# Refining a nanobody against a flavodoxin-like protein

The target is a flavodoxin-like domain-containing protein from Pseudoramibacter alactolyticus. Its site combines an exposed strand, part of a helix and neighboring loops.

Target sequence: MSVIALYISSVTGNTRQVADAIRKDLFPAYEVIVCDSRSPAAYPKADLCLLCFWCRRATLDPNSQKVLHLYRRQPFLAIGTMGGHPNSAYGERVRENVRQAVDANNRCQGIFLCRGKIPEARTEYRRALPKDHRLYLDDAGYARHLSSRSHPDAADLTHAVAFVRNALRRLDL

Starting nanobody: DVQLQASGGGSVQAGGSLRLSCVASQNISRFQLMGWYRQVPGSQRERVALIQSDMIDDAGSVEGRFTISRDNAKNSIYLQMNNLKPEDSAVYYCRAYLRDFYWGQGTQVTVSS

Predicted structure:
């Protein structure tokens, strides 16, 4: 019986939606232990860790980064949500940074990215800043925030589930 | 630490029924995973039924003859075993997860033809 540790770092619910779709799909074939990345005081032995993260500064959020220090030579899948487009130069940079972060002490078995909703409060905060502020949200950024509102959508969840199924098959788990 | 106490085993004629119980030393609403496993001497433990959060799998195992249930007020899970057959003879274990995996001590089920 394969045991999967499902680590979730979610502030606004984007990452949790993706993780929940994966968890439900893995039942009942796998024993899945859900772990909150904010409180990793005890961590399970697992055949595979699923690290569900949100992107911050082109890499894993800080709590997801901490999970990587709890394991050595552990197989990981990284499953991330981001406000920007996964199939962009920025998305490629995120994939490269996440792979390097996982491979530092562990074994990256794959990286999946999809869009997630950028919270309205963050949009409002940045839009209200002076135009010369480094965090000011210009019209292009504002449009990007608005287009994020429907994500993660049903196709995103389907693709995340398929990504995990394909990886488990490849790993013979 | 978590302690799991399995009980309710015994000897029964083929076609009979038994109900196994597993009492936990902690509030079972905290457990992410609870299940029943069985082992015949010389074999690996096999899963019989599983609860993961609000998801239950017992319908496909043992030809639908076994049902897992939970009673949060009694900190217990149960395995209702109906239409028992000699091949169901085994030691039955409960297993749970709360920050680590725990096994109960087994309870013997013996089904005579």
């Amino acid at each position: 019986m394969s045991v999967i540790a499902l680590y979730i770092s979610s502030v606004t619910g984007n990452t949790r939606q993706v993780a929940d779709a994966i968890r439900k799909d893995l039942f009942p074939a796998y024993e899945v232990i859900v772990c909150d990345s904010r409180s990793p005081a005890a961590y399970p032995k697992a055949d595979l860790c699923l690290l569900c993260f949100w992107c911050r500064r082109a890499t894993l959020d800080p709590n997801s980064q901490k999970v990587l220090h709890l394991y050595r030579r552990q197989p990981f899948l990284a499953i991330g949500t981001m406000g920007g487009h996964p199939n962009s130069a920025y998305g490629e940079r995120v994939r490269e940074n996440v792979r390097q972060a996982v491979d530092a002490n562990n074994r990256c078995q794959g990286i999946f990215l999809c869009r997630g909703k950028i919270p309205e409060a963050r949009t409002e905060y940045r839009r209200a800043l002076p135009k010369d502020h480094r965090l000011y949200l210009d019209d292009a950024g504002y449009a990007r925030h608005l287009s994020s509102r429907s994500h993660p959508d049903a196709a995103d969840l389907t693709h995340a589930v398929a990504f995990v199924r394909n990886a488990l098959r490849r790993l013979d788990l | 630490d978590v302690q799991l106490q399995a009980s309710g085993g015994g000897s029964v004629q083929a076609g009979g029924s038994l109900r196994l119980s597993c009492v936990a030393s902690q509030n079972i609403s905290r457990f992410q995973l609870m299940g029943w496993y069985r082992q015949v001497p010389g074999s690996q433990r096999e899963r019989v039924a599983l609860i993961q959060s609000d998801m239950i799998d017992d319908a496909g195992s043992v030809e639908g003859r076994f049902t897992i249930s939970r009673d949060n007020a009694k900190n217990s899970i149960y395995l209702q075993m109906n239409n028992l057959k000699p091949e169901d003879s085994a030691v039955y274990y409960c297993r749970a997860y709360l920050r680590d995996f725990y096994w109960g001590q087994g309870t013997q089920v013996t089904v005579s033809s």

Residues are numbered sequentially along each chain, without an antibody numbering scheme. All structures and binding outcomes here are computed, and none is measured.

Initially, binder Q32 in CDR1 and Q52 in CDR2 hydrogen-bond to the backbone of target V34 and V32, respectively. Binder L33, Y37 and R95 surround target E31. CDR2 gathers around target F27, while Y97 and F101 in CDR3 cover target I33. Each variant is made from the best design so far, called the reference, and compared with it.

## Variant 1

The mutations are M to L at position 55, D to Y at position 57 and R to Y at position 99. Against the starting reference, the predicted binding outcome is a loss.

In CDR2, L55 keeps target K24 and F27 but gives up R23, while Y57 meets target F27 and P28 as aspartate does. In CDR3, Y99 settles against target A42, and F101 leaves target I33. The cost cannot be assigned to one mutation.

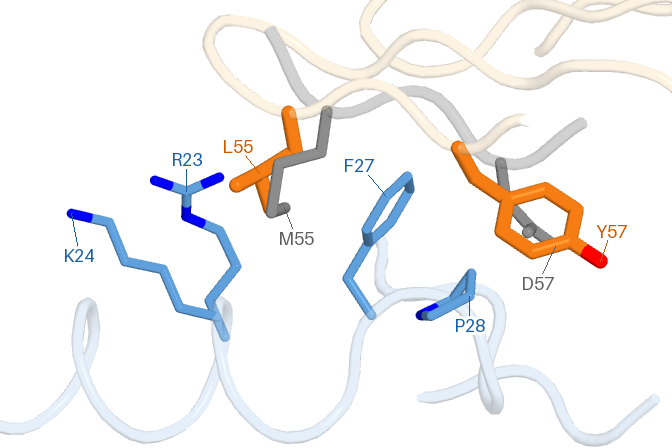
M to L at position 55 and D to Y at position 57, with old side chains gray, new ones orange, and target R23, K24, F27 and P28 blue. Throughout, dashed lines are the polar contacts of just the one model drawn; only those that persist from model to model count as bonds in the text.

## Variant 2

With L to F at position 50, I to W at position 56 and F to L at position 101, the binder is predicted to hold the target far less firmly.

In the reference, binder L50 rests on target F27, binder I56 grazes it, and binder F101 covers target V3 and I33. The variant cannot be placed reliably, so crowding by two new rings in CDR2 is only a possibility.

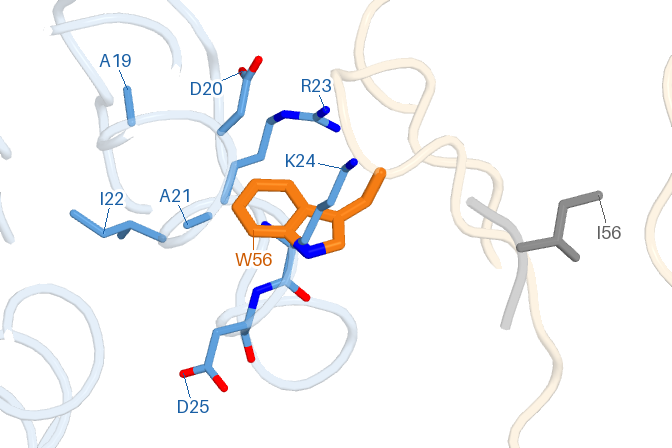
I to W at position 56, overlaid on the reference pose near target A19 through D25.

## Variant 3

The bottom line on L to R at position 33, S to V at position 53 and D to F at position 54 is much poorer predicted binding.

Binder L33 originally lies against target E31, while binder S53 and D54 skim target R23. Arginine might seem a natural partner for glutamate, but binder R95 already fills that role. No dependable pose emerges to show which mutation does the harm.

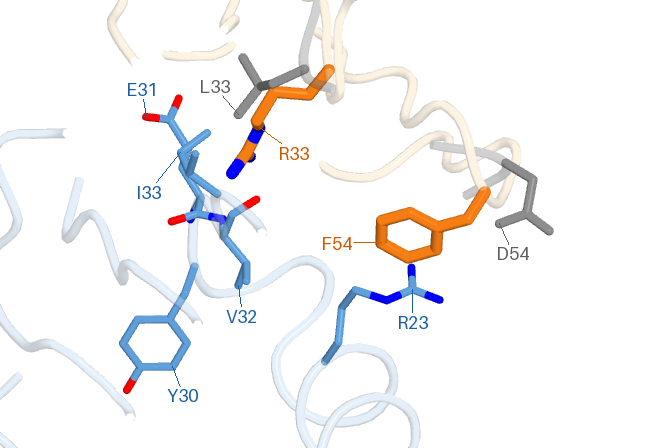
L to R at position 33 and D to F at position 54, overlaid on the reference pose near target R23 and E31.

## Variant 4

If Y to Q at position 97 is introduced, the computed verdict for binding is severe impairment.

Binder Y97 lies against target I33 and P44, and with glutamine the complex has no trustworthy arrangement. This single mutation suggests that the nonpolar patch favors a broad ring over a flexible, polar amide.

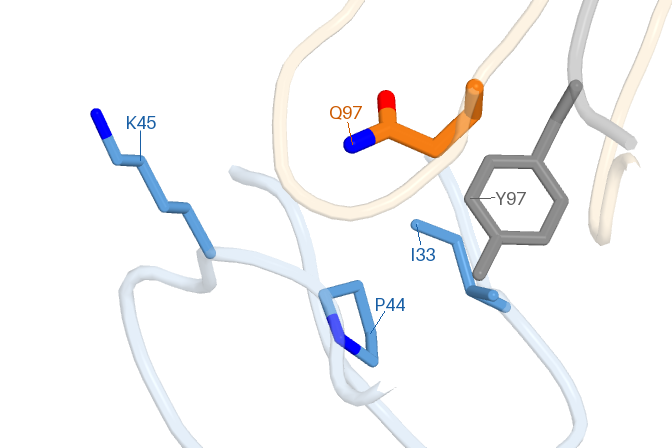
Y to Q at position 97, beside target I33, P44 and K45.

## Variant 5

For L to F at position 33, D to S at position 57 and Y to F at position 97, the modelled binding outcome against the reference is a large loss.

All three positions keep their partners: target E31 for binder F33, target F27 and P28 for binder S57, and target I33 and P44 for binder F97. The contacts leave this loss unexplained.

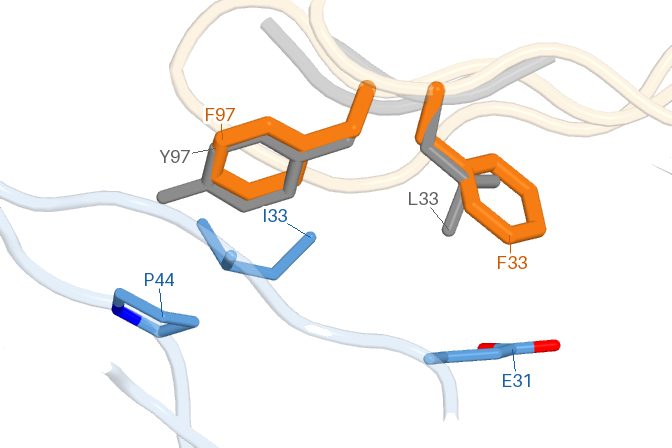
Y to F at position 97 and L to F at position 33, with target E31, I33 and P44.

## Variant 6

With L to I at position 50, R to S at position 95 and Y to F at position 97, the binder is expected to grip less firmly.

It adopts a different pose. Binder S95 has no lasting contact to replace arginine's salt bridge with target E31. Position 50 moves from target F27 to L70, and position 97 to target P62, N63 and K66. Losing the charge pair may help unseat the binder.

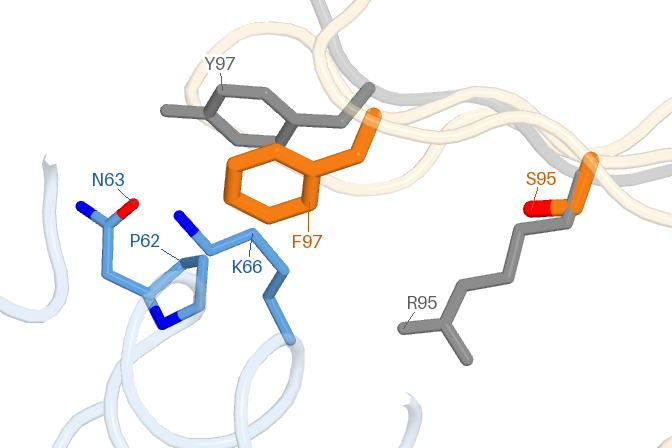
Y to F at position 97 and R to S at position 95, with the reference binder overlaid on the new pose near target P62, N63 and K66.

## Variant 7

Taken together, M to I at position 34, Q to N at position 52 and R to Y at position 99 give improved predicted binding. All three enter the reference.

The shorter binder N52 keeps the contact with target F27 and the hydrogen bond to the target V32 backbone, but no longer packs against V32. Binder position 34 has no steady target contact before or after, and position 99 loses its light touch on target A42. The contacts offer no clear reason for the gain.

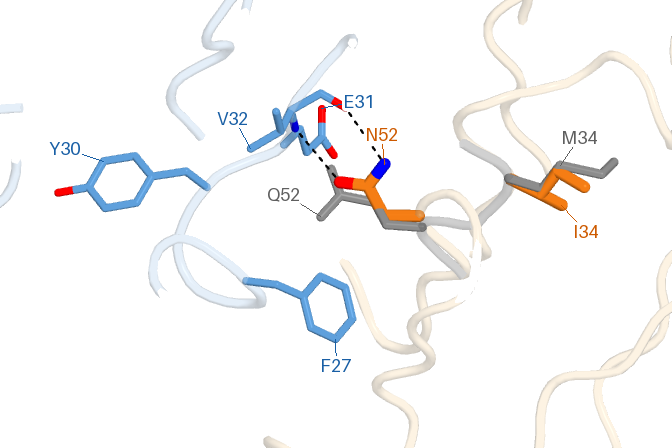
Q to N at position 52 and M to I at position 34, with target F27 and Y30 through V32.

## Variant 8

If M to A at position 55, D to Y at position 57 and Y to M at position 97 are introduced, predicted binding is greatly impaired.

No convincing pose results. Alanine probably cannot span target R23, K24 and F27 as methionine does, and position 97 again loses the ring that covers target I33 and P44.

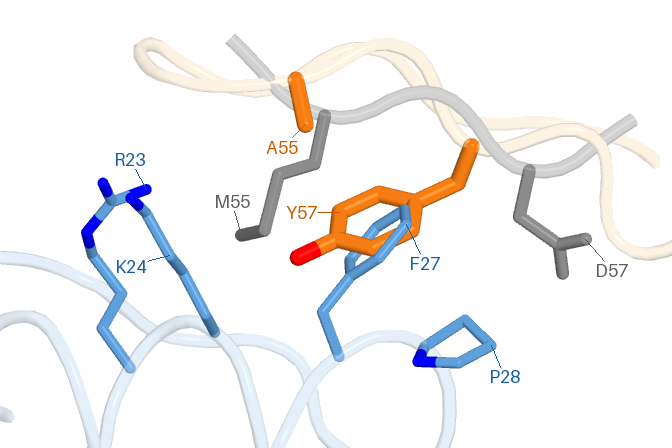
D to Y at position 57 and M to A at position 55, overlaid on the reference pose near target R23, K24, F27 and P28.

## Variant 9

The net result of L to F at position 33, S to G at position 53 and D to E at position 57 is far poorer computed binding.

In this reference, binder L33 touches target E31 and I33, binder S53 brushes target R23, and binder D57 meets target F27 and P28. The variant's placement is uncertain. Phenylalanine could fit poorly against the strand, or glycine could loosen CDR2.

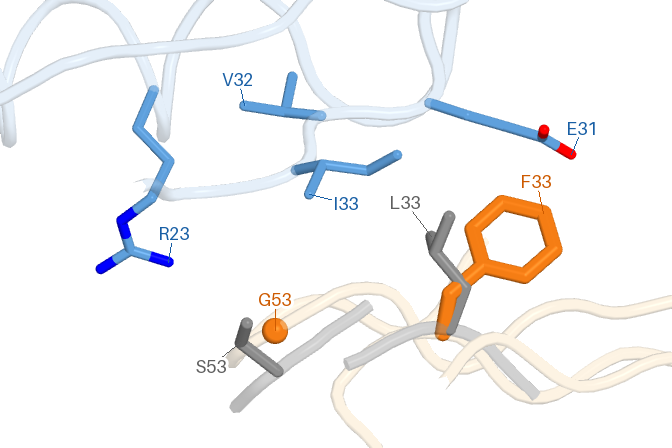
L to F at position 33 and S to G at position 53, overlaid on the reference pose near target R23, E31 and I33.

## Variant 10

With Q to E at position 32, L to V at position 33 and L to M at position 50, the modelled hold on the target is much weaker.

The original residues contact target E31, I33, V34 and F27, and their replacements yield no reliable pose. Each mutation looks conservative, but glutamate adds a charge beside nonpolar target I33 and V34, and valine shortens the reach toward the strand. Either might contribute.

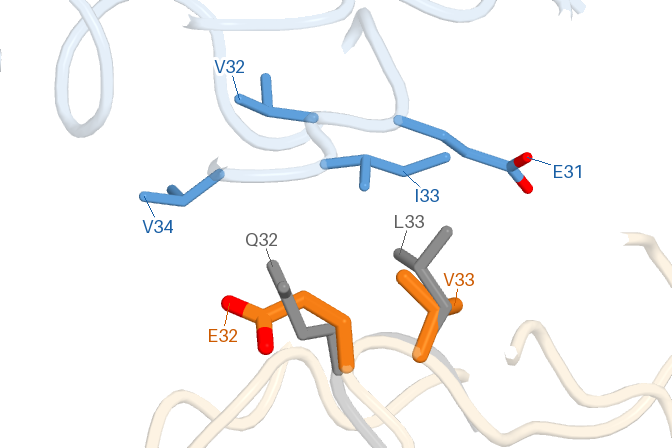
Q to E at position 32 and L to V at position 33, overlaid on the reference pose along target E31 through V34.

## Variant 11

The bottom line on N to S at position 52, Y to R at position 97 and F to W at position 101 is sharply poorer predicted binding.

The new contacts cannot be determined. Serine may fall short of the target V32 backbone, arginine brings charge to target I33 and P44, and tryptophan may crowd target V3 and I33.

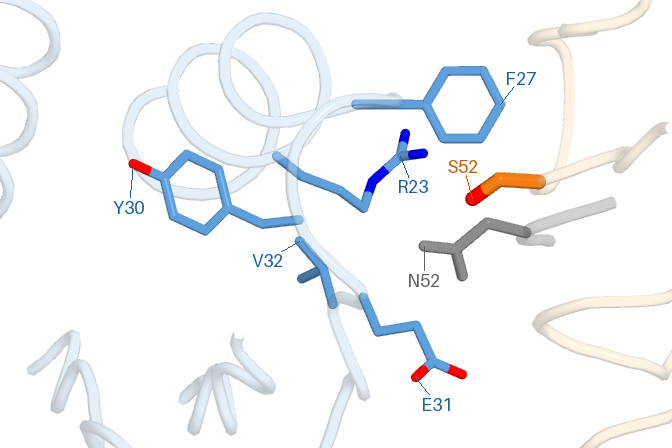
N to S at position 52, near target R23, F27 and V32.

## Variant 12

If R to I at position 30, N to Q at position 52 and M to L at position 55 are introduced, the computed verdict is a major impairment of binding.

Binder R30 has no regular target partner, whereas binder N52 and M55 both touch target F27. The variant has no credible pose. It shares Q52 and L55 with variant 1, hinting that this pairing is unfavorable.

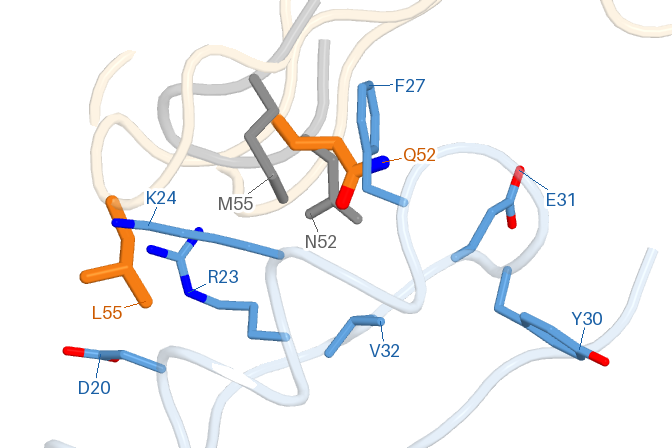
M to L at position 55 and N to Q at position 52, overlaid on the reference pose near target R23, K24, F27 and V32.

## Variant 13

For F to M at position 31, M to L at position 55 and D to Y at position 57, the predicted binding outcome against the reference is a gain. All three are carried forward.

Binder position 31 stays without a steady contact. Binder L55 keeps target K24 and F27 but releases R23, and binder Y57 keeps target F27 and P28. In CDR3, Y97 gains a hydrogen bond to the target K45 backbone, while F101 leaves target I33.

Variant 1 also carries L55, Y57 and Y99, yet loses. Their value therefore seems to depend on one or more of binder M31, I34 and N52.

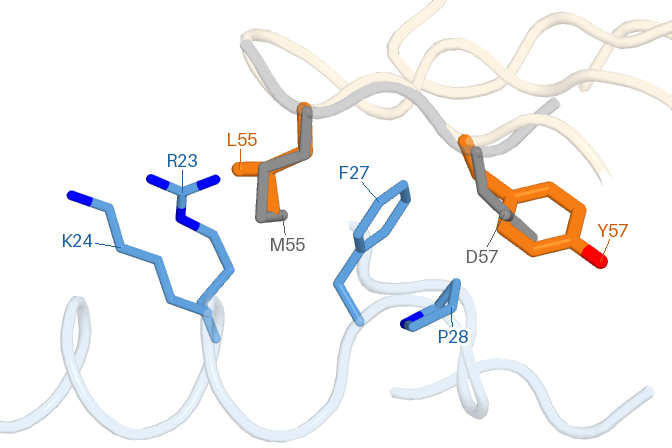
M to L at position 55 and D to Y at position 57, with target R23, K24, F27 and P28.

## Variant 14

With L to A at position 55, I to R at position 56 and Y to R at position 99, the binder is predicted to hold less firmly.

Binder A55 keeps target F27 but loses K24, a plausible cost of its small size. Position 56 still grazes target F27, and position 99 still meets target A42. Binder F101 regains target I33 as binder L33 leaves it, and the hydrogen bond to target K45 disappears.

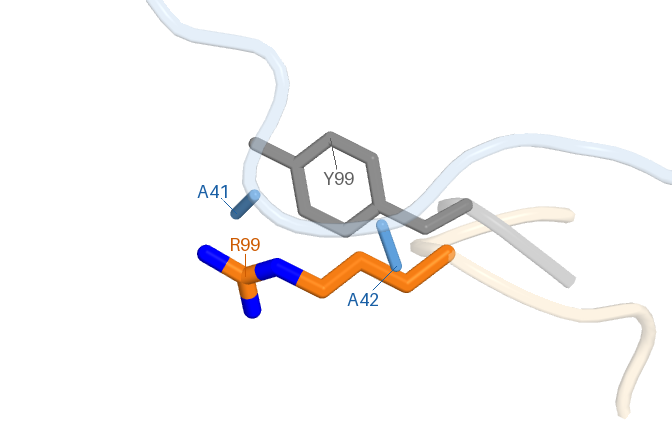
Y to R at position 99, with the reference binder overlaid on the new pose near target A41 and A42.

## Variant 15

Combined, Q to F at position 32, Y to W at position 57 and R to H at position 95 give much poorer modelled binding.

No well-defined pose remains. Phenylalanine lacks the amide of binder Q32, a residue that hydrogen-bonds to target V34, and tryptophan adds bulk at target F27 and P28. Histidine, short and mostly neutral, is unlikely to preserve the salt bridge with target E31.

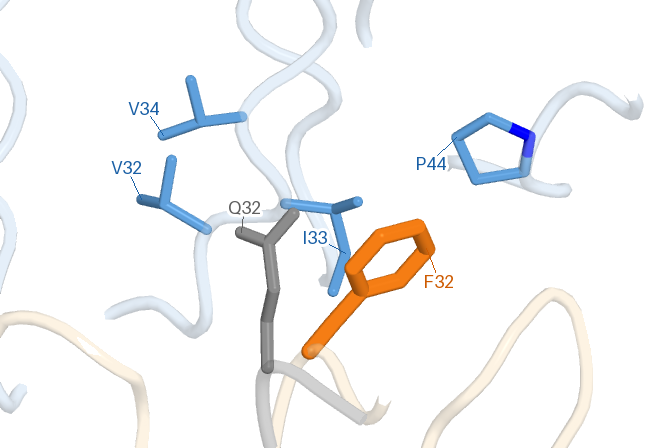
Q to F at position 32, overlaid on the reference pose near target I33, V34 and P44.

## Variant 16

If Y to R at position 99 is introduced alone, the predicted verdict for binding is improvement. The starting arginine returns to the reference.

Both side chains rest on target A42. Binder F101 recovers target I33, but binder L33 loses it, binder R47 loses a salt bridge with target E31, and binder Y97 loses its bond to target K45. These exchanges do not readily explain the gain. Since arginine helps here, the loss in variant 14 points to binder A55, R56 or both.

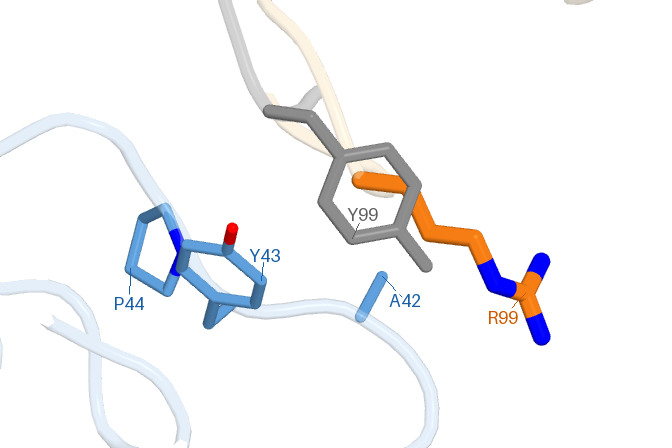
Y to R at position 99, beside target A42, Y43 and P44.

## Variant 17

The computed binding outcome for R to Y at position 95, relative to the reference, is a large loss.

Tyrosine touches and hydrogen-bonds to target E31 but cannot form arginine's salt bridge. The pose shifts, and binder N52 gains a hydrogen bond to target R23. Neutral hydrogen bonds appear to be a poor substitute for this charge pair.

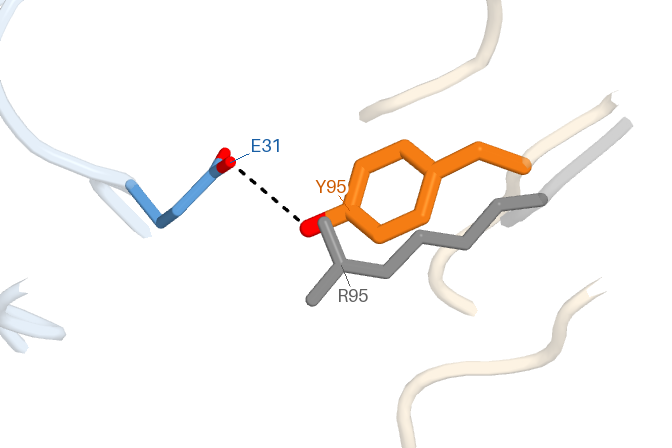
R to Y at position 95, beside target E31.

## Variant 18

With L to V at position 50, the binder is expected to hold the target about as firmly. The reference keeps leucine.

Valine still meets target F27, suggesting that a smaller aliphatic group suffices. Binder R47 gains contact with target M1 and binder D54 forms a salt bridge with target K24, while binder Y37 loses its hydrogen bond to target E31.

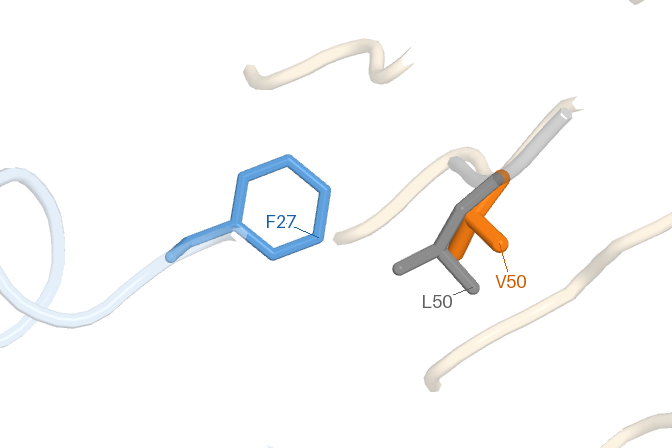
L to V at position 50, beside target F27.

## What this target wants from a binder

The best design is variant 16, predicted to bind far better than the start. It carries F to M at position 31, M to I at position 34, Q to N at position 52, M to L at position 55 and D to Y at position 57. None of these is tested alone.

Final sequence: DVQLQASGGGSVQAGGSLRLSCVASQNISRMQLIGWYRQVPGSQRERVALINSDLIYDAGSVEGRFTISRDNAKNSIYLQMNNLKPEDSAVYYCRAYLRDFYWGQGTQVTVSS

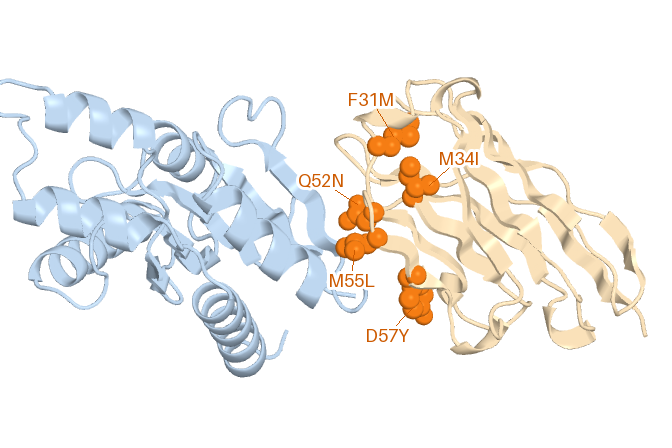
The final complex, with the target pale blue, the binder pale orange and side chains that differ from the start as orange spheres.

The predictions most clearly favor arginine at binder position 95, paired with target E31, and tyrosine at position 97, over target I33 and P44. Every variant replacing either fares worse. At position 99, beside target A42, they prefer arginine to tyrosine.

In the confidently modelled final interface, binder Q32 and N52, both neutral amides, hydrogen-bond to the target strand's backbone. Binder L50, L55 and Y57 supply nonpolar surface around target F27, and binder D54 pairs with target R23. Binder L33 and framework Y37 flank target E31, and binder F101 covers target I33.

The predictions argue against removing the charge at position 95 or the ring at position 97. More tentatively, because the evidence comes from combined mutations, they disfavor replacing binder Q32, L33 or F101, shrinking position 55 to alanine, and placing a bulky or charged residue at position 56.